# Minibinder design against a GmrSD C-terminal domain protein

The binder covers a surface of an Alteromonadaceae protein, annotated as containing a GmrSD restriction endonuclease C-terminal domain, that takes in a long loop, adjoining strands, part of a helix and the C-terminal tail. The binder has 66 residues and two helices. Every structure and binding outcome here comes from computation, and none from measurement.

Target sequence: MKQFSRLLLGLWLVCGVVWANQPVKLSSSGLCHTSESRFYQRTKNFTAYTDLKACLAAGGELPASATVSQAKADDSGQDYDRSDWPHWVDSDGDCQNTRAEALIAASQIEVNFDDGETCRVIMGTWLDPFSGEVLSSAGDIDVDHIVPLKWANAHGGASWHRDMKRQFANDMDNLLAVSNSLNRAKGAQGPDQWLPPNQAYQCEYIQRFDGIVQKYQLVYQASEQAFIQAQLTNCSQRAPAKAVAP

Starting binder: QKYYTYRERQEIFKKILKKFYKQFKKKMRKKNGKKGSKKDKKKQYKKFHKPAKIFYKVFNKKFEKQ

Predicted structure:
Amino acid sequence: MKQFSRLLLGLWLVCGVVWANQPVKLSSSGLCHTSESRFYQRTKNFTAYTDLKACLAAGGELPASATVSQAKADDSGQDYDRSDWPHWVDSDGDCQNTRAEALIAASQIEVNFDDGETCRVIMGTWLDPFSGEVLSSAGDIDVDHIVPLKWANAHGGASWHRDMKRQFANDMDNLLAVSNSLNRAKGAQGPDQWLPPNQAYQCEYIQRFDGIVQKYQLVYQASEQAFIQAQLTNCSQRAPAKAVAP
Amino acid sequence: QKYYTYRERQEIFKKILKKFYKQFKKKMRKKNGKKGSKKDKKKQYKKFHKPAKIFYKVFNKKFEKQ
């Protein structure tokens, strides 16, 4: 009876999963096997996950033969190619690409364009959420991906079709007009490694970062998940900003 | 007492600054005439930037104890 129940459960799990890519196998012993593992083909009773991070987040462990270097290699920049993420598209053909649209939307007042055309933004009034400063030159602004493309690639986005990568790269929900120097300092870091120096923005930044992760079903590493949850809890316990009485 | 999120504060500031900028533009037209060259628009932006920075600092002080 016990052996019969295990066989039925194993058959049901195998038959119920169809994957376009090579999934990571969480074995019945709790080990995460990638397609690079010599045990991958032999592991027949498993739960399928999109990638190693999803398997680890579900409570799986690396096999004794795997190292932190192998986990990092699976997340390496070699899988990330910026050209696979088409960004700054002009989807409505008005000569204003995604950068121009983000700058126009973020400016507090009407923008100024280069040489009388309405394509390239050169001046505006931007409240830089990263510094808390006011910027007036588009040359000082990057349109930042809140969740960086390279970060998304390492957290479940590598396997997306190009259409999904394009959507992510041009999604206005994931775009901020910020100081180019602070954007360079941020790089591709997650919130556990970098937060904006403007403390007034940190809770909004964390909430927006997590909102994008959830929207696209990206997967945190276990330590990143713990950090995000702690920060969201801390933000919900903080007194909200209030106006000083007039 | 009222509480405002970061996003709500930025929306309030945007409304206030747009009204101030509209008045600033009207004042600049009185001095320079109706037609502005591209050079005049760039000068107008630069002249507005310093007051806008000061205004944002003053505005944020209303919420500093959050």
């Amino acid at each position: 009876m016990k052996q019969f129940s295990r066989l039925l459960l194993g058959l049901w799990l195998v038959c119920g999963v169809v994957w376009a890519n090579q999934p990571v196998k969480l074995s019945s012993s709790g080990l995460c096997h990638t397609s690079e593992s010599r045990f991958y083909q032999r592991t027949k009773n498993f739960t399928a996950y999109t990638d190693l991070k999803a398997c680890l987040a579900a409570g799986g462990e690396l096999p004794a033969s795997a190292t932190v270097s192998q986990a990092k290699a699976d997340d390496s920049g070699q899988d990330y190619d910026r050209s696979d993420w088409p960004h700054w598209v002009d989807s409505d053909g008005d000569c204003q690409n995604t950068r121009a649209e983000a700058l126009i939307a973020a400016s507090q007042i009407e923008v100024n364009f280069d040489d009388g055309e309405t394509c390239r933004v050169i001046m505006g009034t931007w409240l830089d959420p990263f510094s808390g400063e006011v910027l007036s030159s588009a040359g000082d602004i990057d349109v930042d991906h809140i969740v960086p493309l390279k970060w998304a690639n390492a957290h479940g986005g590598a396997s997306w079709h190009r259409d999904m990568k394009r959507q992510f790269a041009n999604d206005m929900d994931n775009l901020l007009a910020v100081s180019n120097s602070l954007n360079r300092a941020k790089g591709a870091q997650g919130p556990d490694q970098w937060l904006p120096p403007n403390q007034a923005y940190q809770c909004e930044y964390i909430q927006r970062f997590d909102g994008i992760v959830q929207k696209y079903q990206l997967v945190y590493q276990a330590s990143e998940q713990a950090f995000i949850q702690a920060q969201l809890t801390n933000c919900s316990q903080r007194a909200p900003a209030k106006a000083v009485a007039p | 007492q009222k509480y405002y999120t970061y996003r709500e504060r930025q929306e309030i500031f945007k409304k206030i600054l747009k009204k101030f900028y509209k008045q600033f533009k009207k004042k600049m037209r009185k001095k320079n005439g109706k037609k502005g060259s591209k050079k005049d628009k760039k000068k107008q932006y630069k002249k507005f930037h310093k007051p806008a920075k000061i205004f944002y600092k003053v505005f944020n002080k209303k919420f500093e104890k959050q």

Each round makes a substitution in the best design so far and is compared with that design.

## 1. K14->R

Binder K14, in helix 1, lies against Q108 in the target's long loop. K14->R is predicted to be equivalent to the starting design and is not kept.

Arginine rests on Q108 too, and its similar length and charge probably let it do the same job. Binder L17 loses contact with target I109, and some contacts with the target's tail drop out.

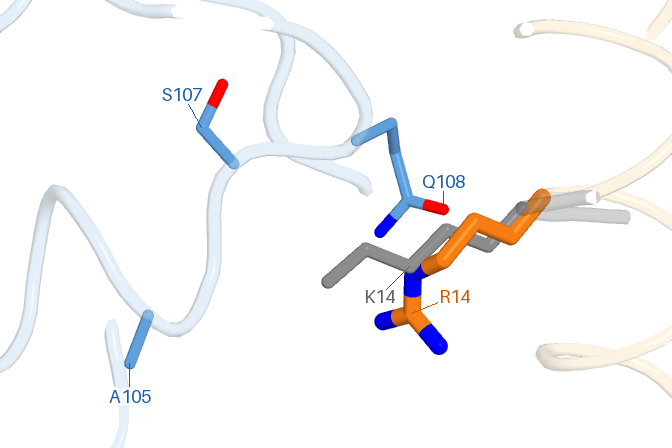
K14->R beside target A105, S107 and Q108, with the old side chain gray, the new one orange and target residues blue. These views use one predicted model apiece and draw its polar contacts as dashes; a bond that most other predictions lack is treated as absent in the text.

## 2. Y6->P

Binder Y6, early in helix 1, packs against the target's helical residues A200 and Y201. For the Y6->P variant, predicted binding strength shrinks sharply, and Y6 stays.

The variant cannot be placed reliably on the target. Proline removes the aromatic ring and restricts the backbone, and either could be responsible.

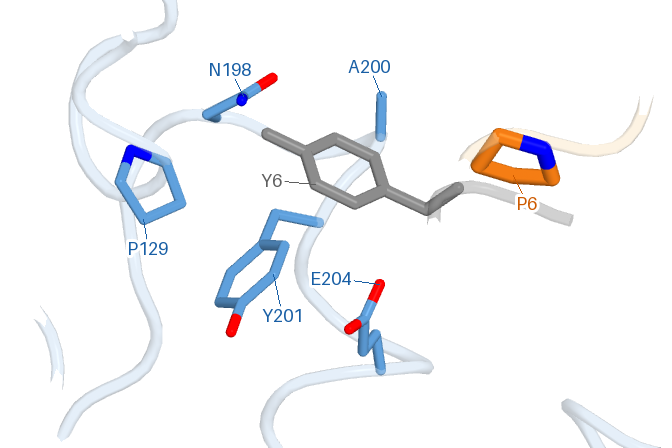
Y6->P with target P129, N198, A200, Y201 and E204.

## 3. F48->R

Binder F48, in helix 2, sits against target I109. F48->R yields a binder expected to grip the target far less firmly, so it is discarded.

No dependable bound structure emerges. The likely cost is putting a charged group where a nonpolar ring covered a nonpolar side chain.

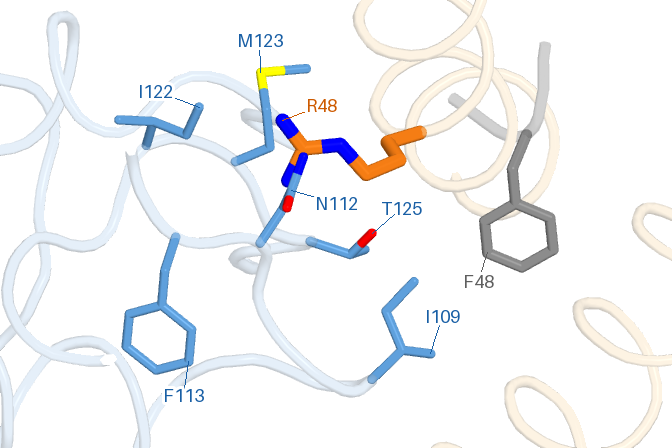
F48->R, laid onto the earlier design's pose, with target I109, N112, F113, I122, M123 and T125.

## 4. F63->M

Binder F63, in the C-terminal loop, touches A243 in the target's tail. Predicted binding after F63->M is essentially unchanged, and F63 is retained.

Methionine finds no lasting contact, and binder Y3 and Y4 lose some of their hold on the tail. The ring's contact with A243 apparently contributes little.

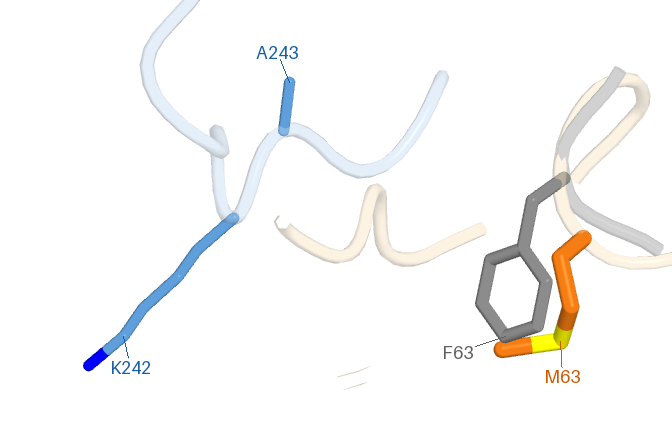
F63->M with target K242 and A243.

## 5. K18->Q

Binder K18, in helix 1, only grazes target Q108. The K18->Q variant is predicted to bind more strongly and becomes the best design so far.

Glutamine hydrogen-bonds to the backbone of Q108. Its shorter, neutral side chain seems better suited to this loop, turning a marginal contact into a defined one. Binder K41 also comes to rest on target N112, while Y3 and Y4 give up some tail contacts.

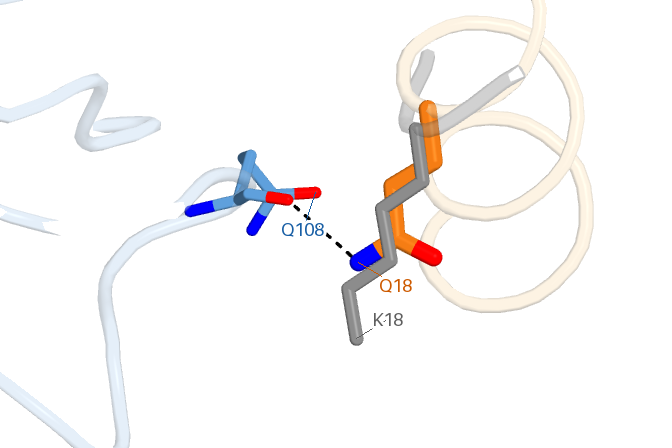
K18->Q with target Q108.

## 6. Q10->A

Binder Q10, in helix 1, brushes target Q108 and L127. With Q10->A, the modelled hold on the target is looser, and the design carrying only Q18 remains the best.

Alanine brushes the same residues. Binder K41 leaves target N112 and binder Y4 picks up target A243, but these shifts do not clearly explain the drop.

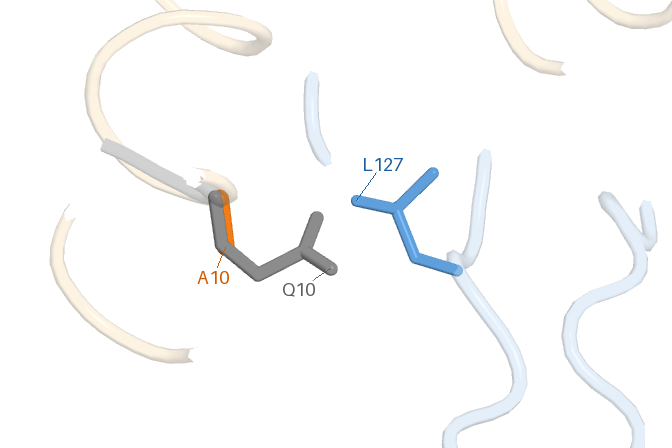
Q10->A with target L127.

## 7. Y6->G

This substitution returns to the binder tyrosine that lies on target A200 and Y201. Against the best design so far, Y6->G is predicted to be far weaker and is dropped.

As with proline, there is no reliable pose. Both replacements remove the ring, which suggests that its packing matters. Both can also disturb a helix, so the two explanations cannot be separated.

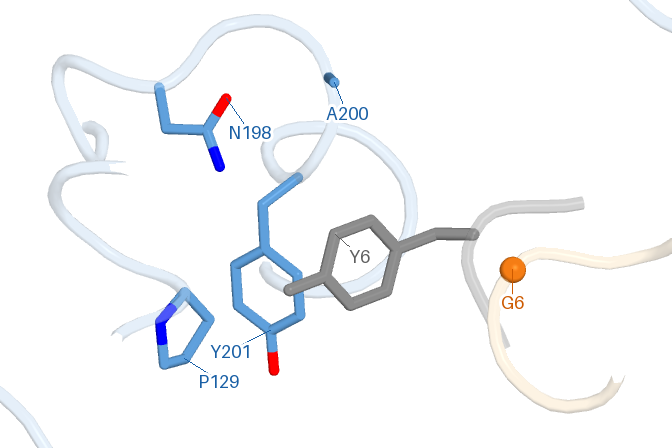
Y6->G with target P129, N198, A200 and Y201.

## 8. Y21->W

Binder Y21, in helix 1, lies across target I109 and E110. For the Y21->W variant, computed binding strength grows, and the best design so far now carries Q18 and W21.

Tryptophan meets the same residues, and its broader ring probably covers I109 and the nonpolar part of E110 more fully. Binder K2 and Y4 also regain backbone hydrogen bonds to the target's tail, and Y3 packs on target K242 again. Binder K41 loses its packing on target N112.

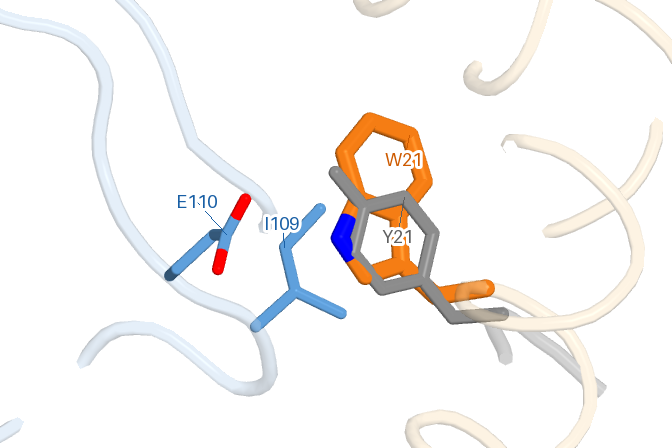
Y21->W with target I109 and E110.

## 9. W21->V

The binder's new W21 covers target I109 and E110. W21->V yields a binder predicted to grip much less firmly than the best design so far, so tryptophan stays.

The modelled complex becomes unreliable. Valine is nonpolar but small, and probably cannot span the surface that either aromatic ring reaches.

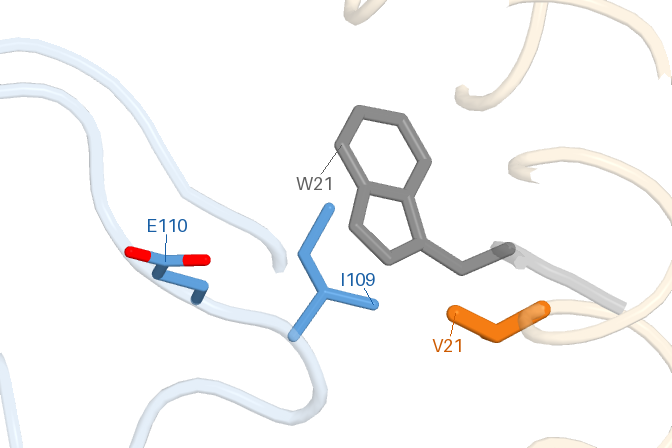
W21->V with target I109 and E110.

## 10. K42->I

Binder K42, in helix 2, leans on target M123. After K42->I, binding is expected to stay about the same, and the substitution is not adopted.

Isoleucine reaches target I122 as well as M123, a sensible nonpolar match. Binder K2 and K62 lose backbone hydrogen bonds to the target's tail, though, and no net benefit appears.

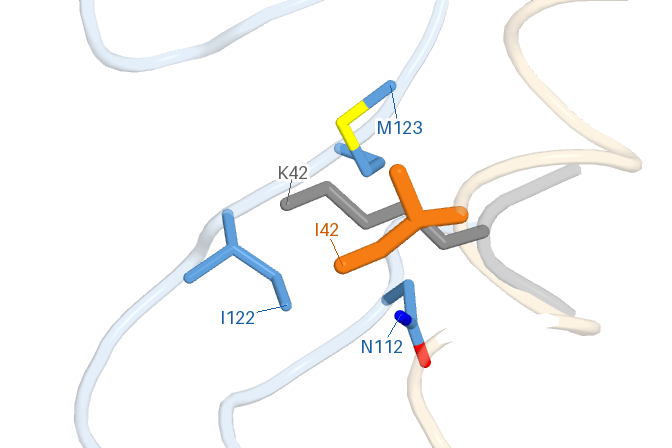
K42->I with target N112, I122 and M123.

## 11. K14->R

Binder K14 still lies against target Q108, now in a design with Q18 and W21. This K14->R variant is predicted to bind about as strongly as the best design so far, which keeps its lysine.

Arginine preserves the Q108 contact and adds hydrogen bonds to the backbone of target A105 and S107. Binder K2, Y4 and R9 lose tail contacts. The new bonds may be offset by those losses, or be worth little in competition with water.

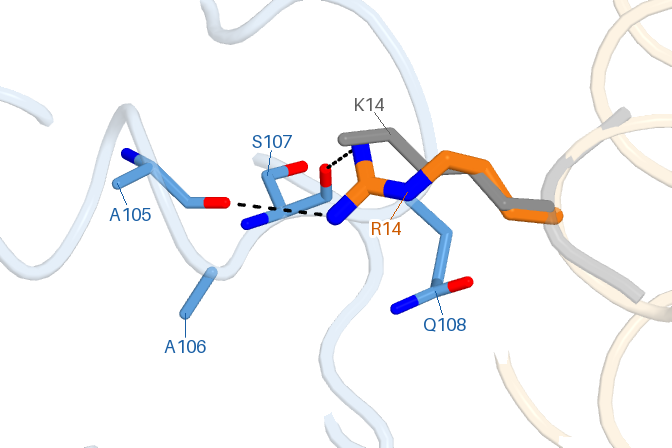
K14->R with target A105, A106, S107 and Q108.

## 12. H49->Y

Binder H49, in helix 2, fits against target V134, L135 and S136, at the end of a strand. H49->Y loosens the predicted hold on the target and is set aside.

Tyrosine keeps V134 and S136 and hydrogen-bonds to the V134 backbone, but no longer packs on L135. The larger ring may fit this spot less well than histidine, despite the added bond. Elsewhere, binder K41 gains target N112 and binder R9 loses target A241.

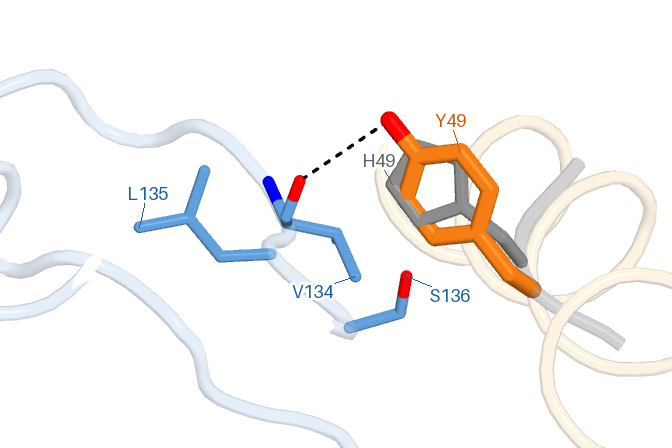
H49->Y with target V134, L135 and S136.

## 13. R7->S

Binder R7, in helix 1, forms a salt bridge with target E204 but also sits near the positive target R208. R7->S is computed to be equivalent to the best design so far and is not carried forward.

Serine hydrogen-bonds to E204 through both backbone and side chain. Giving up an attraction and a repulsion together may roughly cancel. Binder Y6 and Q10 gain packing on target P129 and L127 respectively, while some tail contacts go.

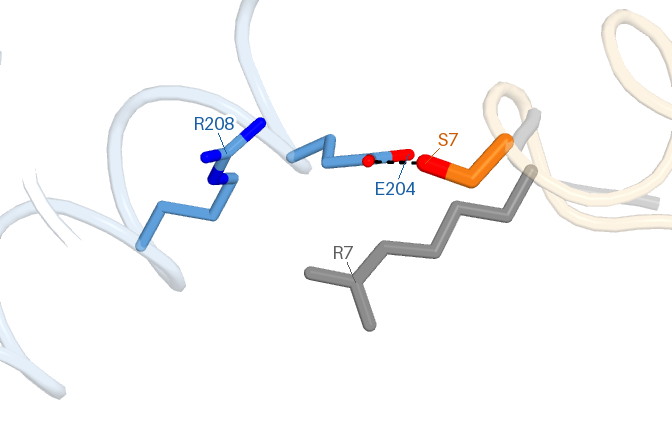
R7->S with target E204 and R208.

## 14. W21->L

Binder W21 spans target I109 and E110. For the W21->L variant, predicted binding strength falls steeply, and W21 is kept.

Like valine, leucine gives no trustworthy pose. With tryptophan ahead of tyrosine and both aliphatic residues far behind, the site appears to need a broad, flat ring and not just nonpolar character.

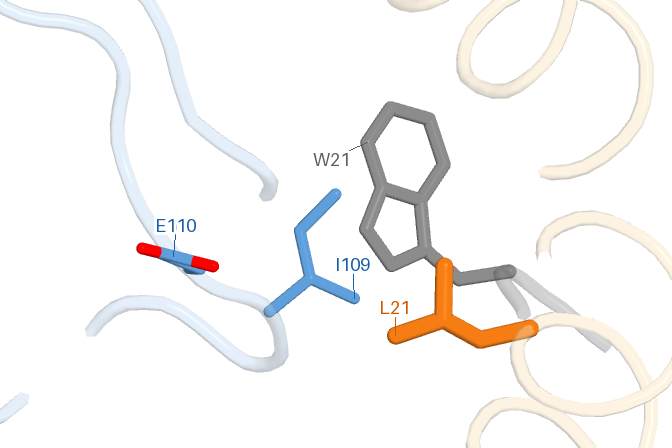
W21->L with target I109 and E110.

## 15. E64->R

Binder E64, in the C-terminal loop, makes only glancing contact with target K242. E64->R yields a binder expected to grip just as firmly, and the best design so far stands.

Arginine has no consistent partner on the target. That a charge reversal matters so little suggests this position lies mostly outside the interface.

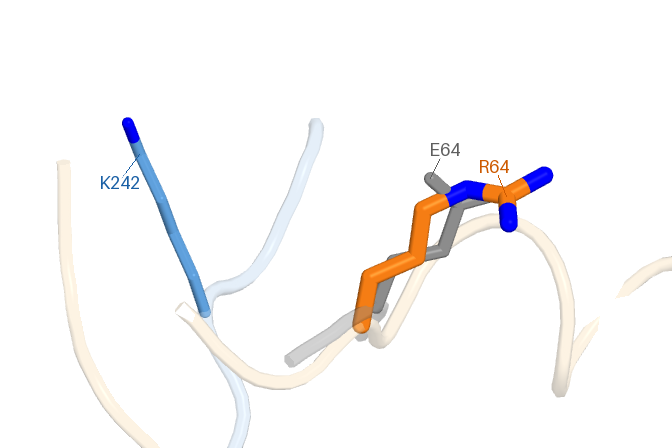
E64->R with target K242.

## 16. K25->L

Binder K25, in helix 1, makes a salt bridge with target E110. Modelled binding after K25->L is about unchanged, and lysine remains.

Leucine hardly reaches E110. Binder H49 gains a hydrogen bond to target S136, and some tail contacts disappear. The salt bridge seems dispensable, as ion pairs exposed to water often are.

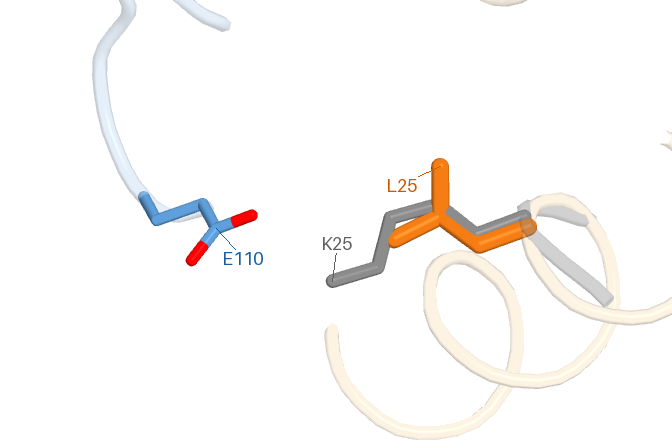
K25->L with target E110.

## 17. K41->H

Binder K41, in helix 2, just skims target N112. The K41->H variant is predicted to bind about as strongly as the best design so far and is not taken up.

Histidine skims N112 in the same way, so probably neither side chain contributes much. Binder K2, Y3 and Y4 lose tail contacts without evident cost.

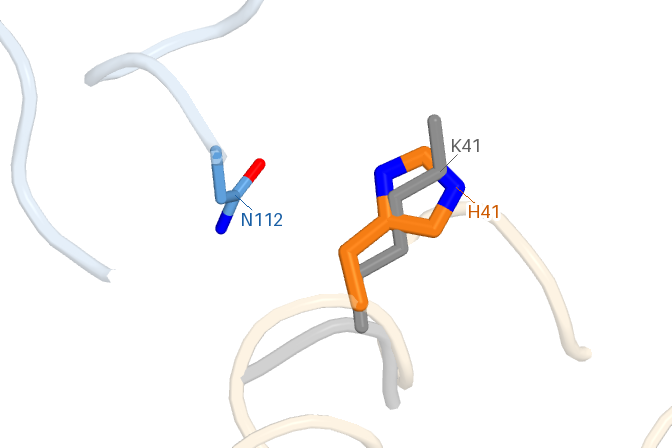
K41->H with target N112.

## 18. F63->Y

Binder F63 rests on target A243. With F63->Y, the predicted hold is neither tighter nor looser, and F63 stays.

Tyrosine makes no persistent contact, and binder K62 loses its backbone hydrogen bond to target V244. Together with the methionine result, this suggests that position 63 matters little.

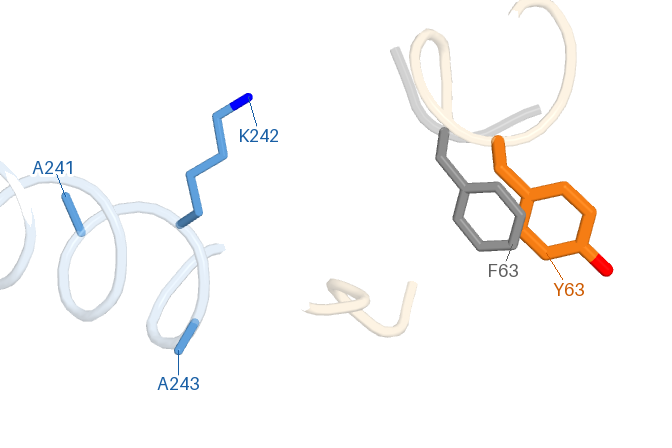
F63->Y with target A241, K242 and A243.

## The resulting design

The best design overall carries K18->Q + Y21->W. It is predicted to bind far more strongly than the starting design, and its interface is modelled with confidence.

Final binder: QKYYTYRERQEIFKKILQKFWKQFKKKMRKKNGKKGSKKDKKKQYKKFHKPAKIFYKVFNKKFEKQ

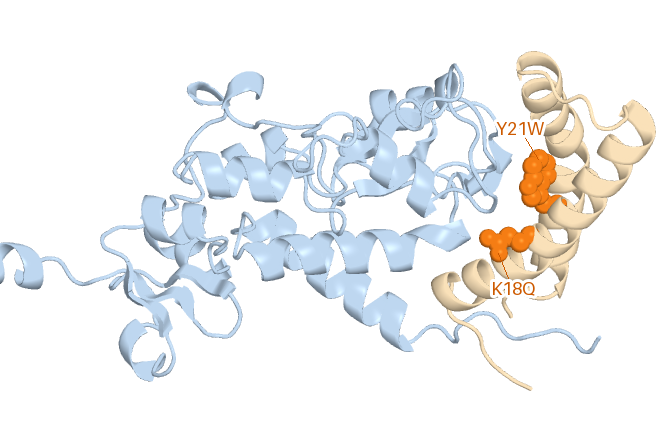
The whole final complex, with the target pale blue, the binder pale orange and the side chains that differ from the start as orange spheres.

## What this target wants from a binder

The predictions favor close coverage of the target's Q108 to E110 loop. On the binder, that means a large aromatic at 21, with tryptophan the best tried, glutamine at 18 to bond with the target backbone, and phenylalanine at 48 against target I109. They also favor keeping binder Y6 on target A200 and Y201, H49 on target V134 to S136, and Q10, although the role of Q10 is unclear. Binder F13, L17, Y45 and Y56 supply further packing, but their importance is untested.

Binder positions 7, 14, 25, 41, 42, 63 and 64 accept the substitutions tried with no predicted gain or loss. Contacts with the target's tail come and go without tracking the outcome, and an added hydrogen bond does not guarantee stronger predicted binding. The predictions argue most strongly against valine or leucine at 21, arginine at 48, and proline or glycine at 6, and also against alanine at 10 and tyrosine at 49.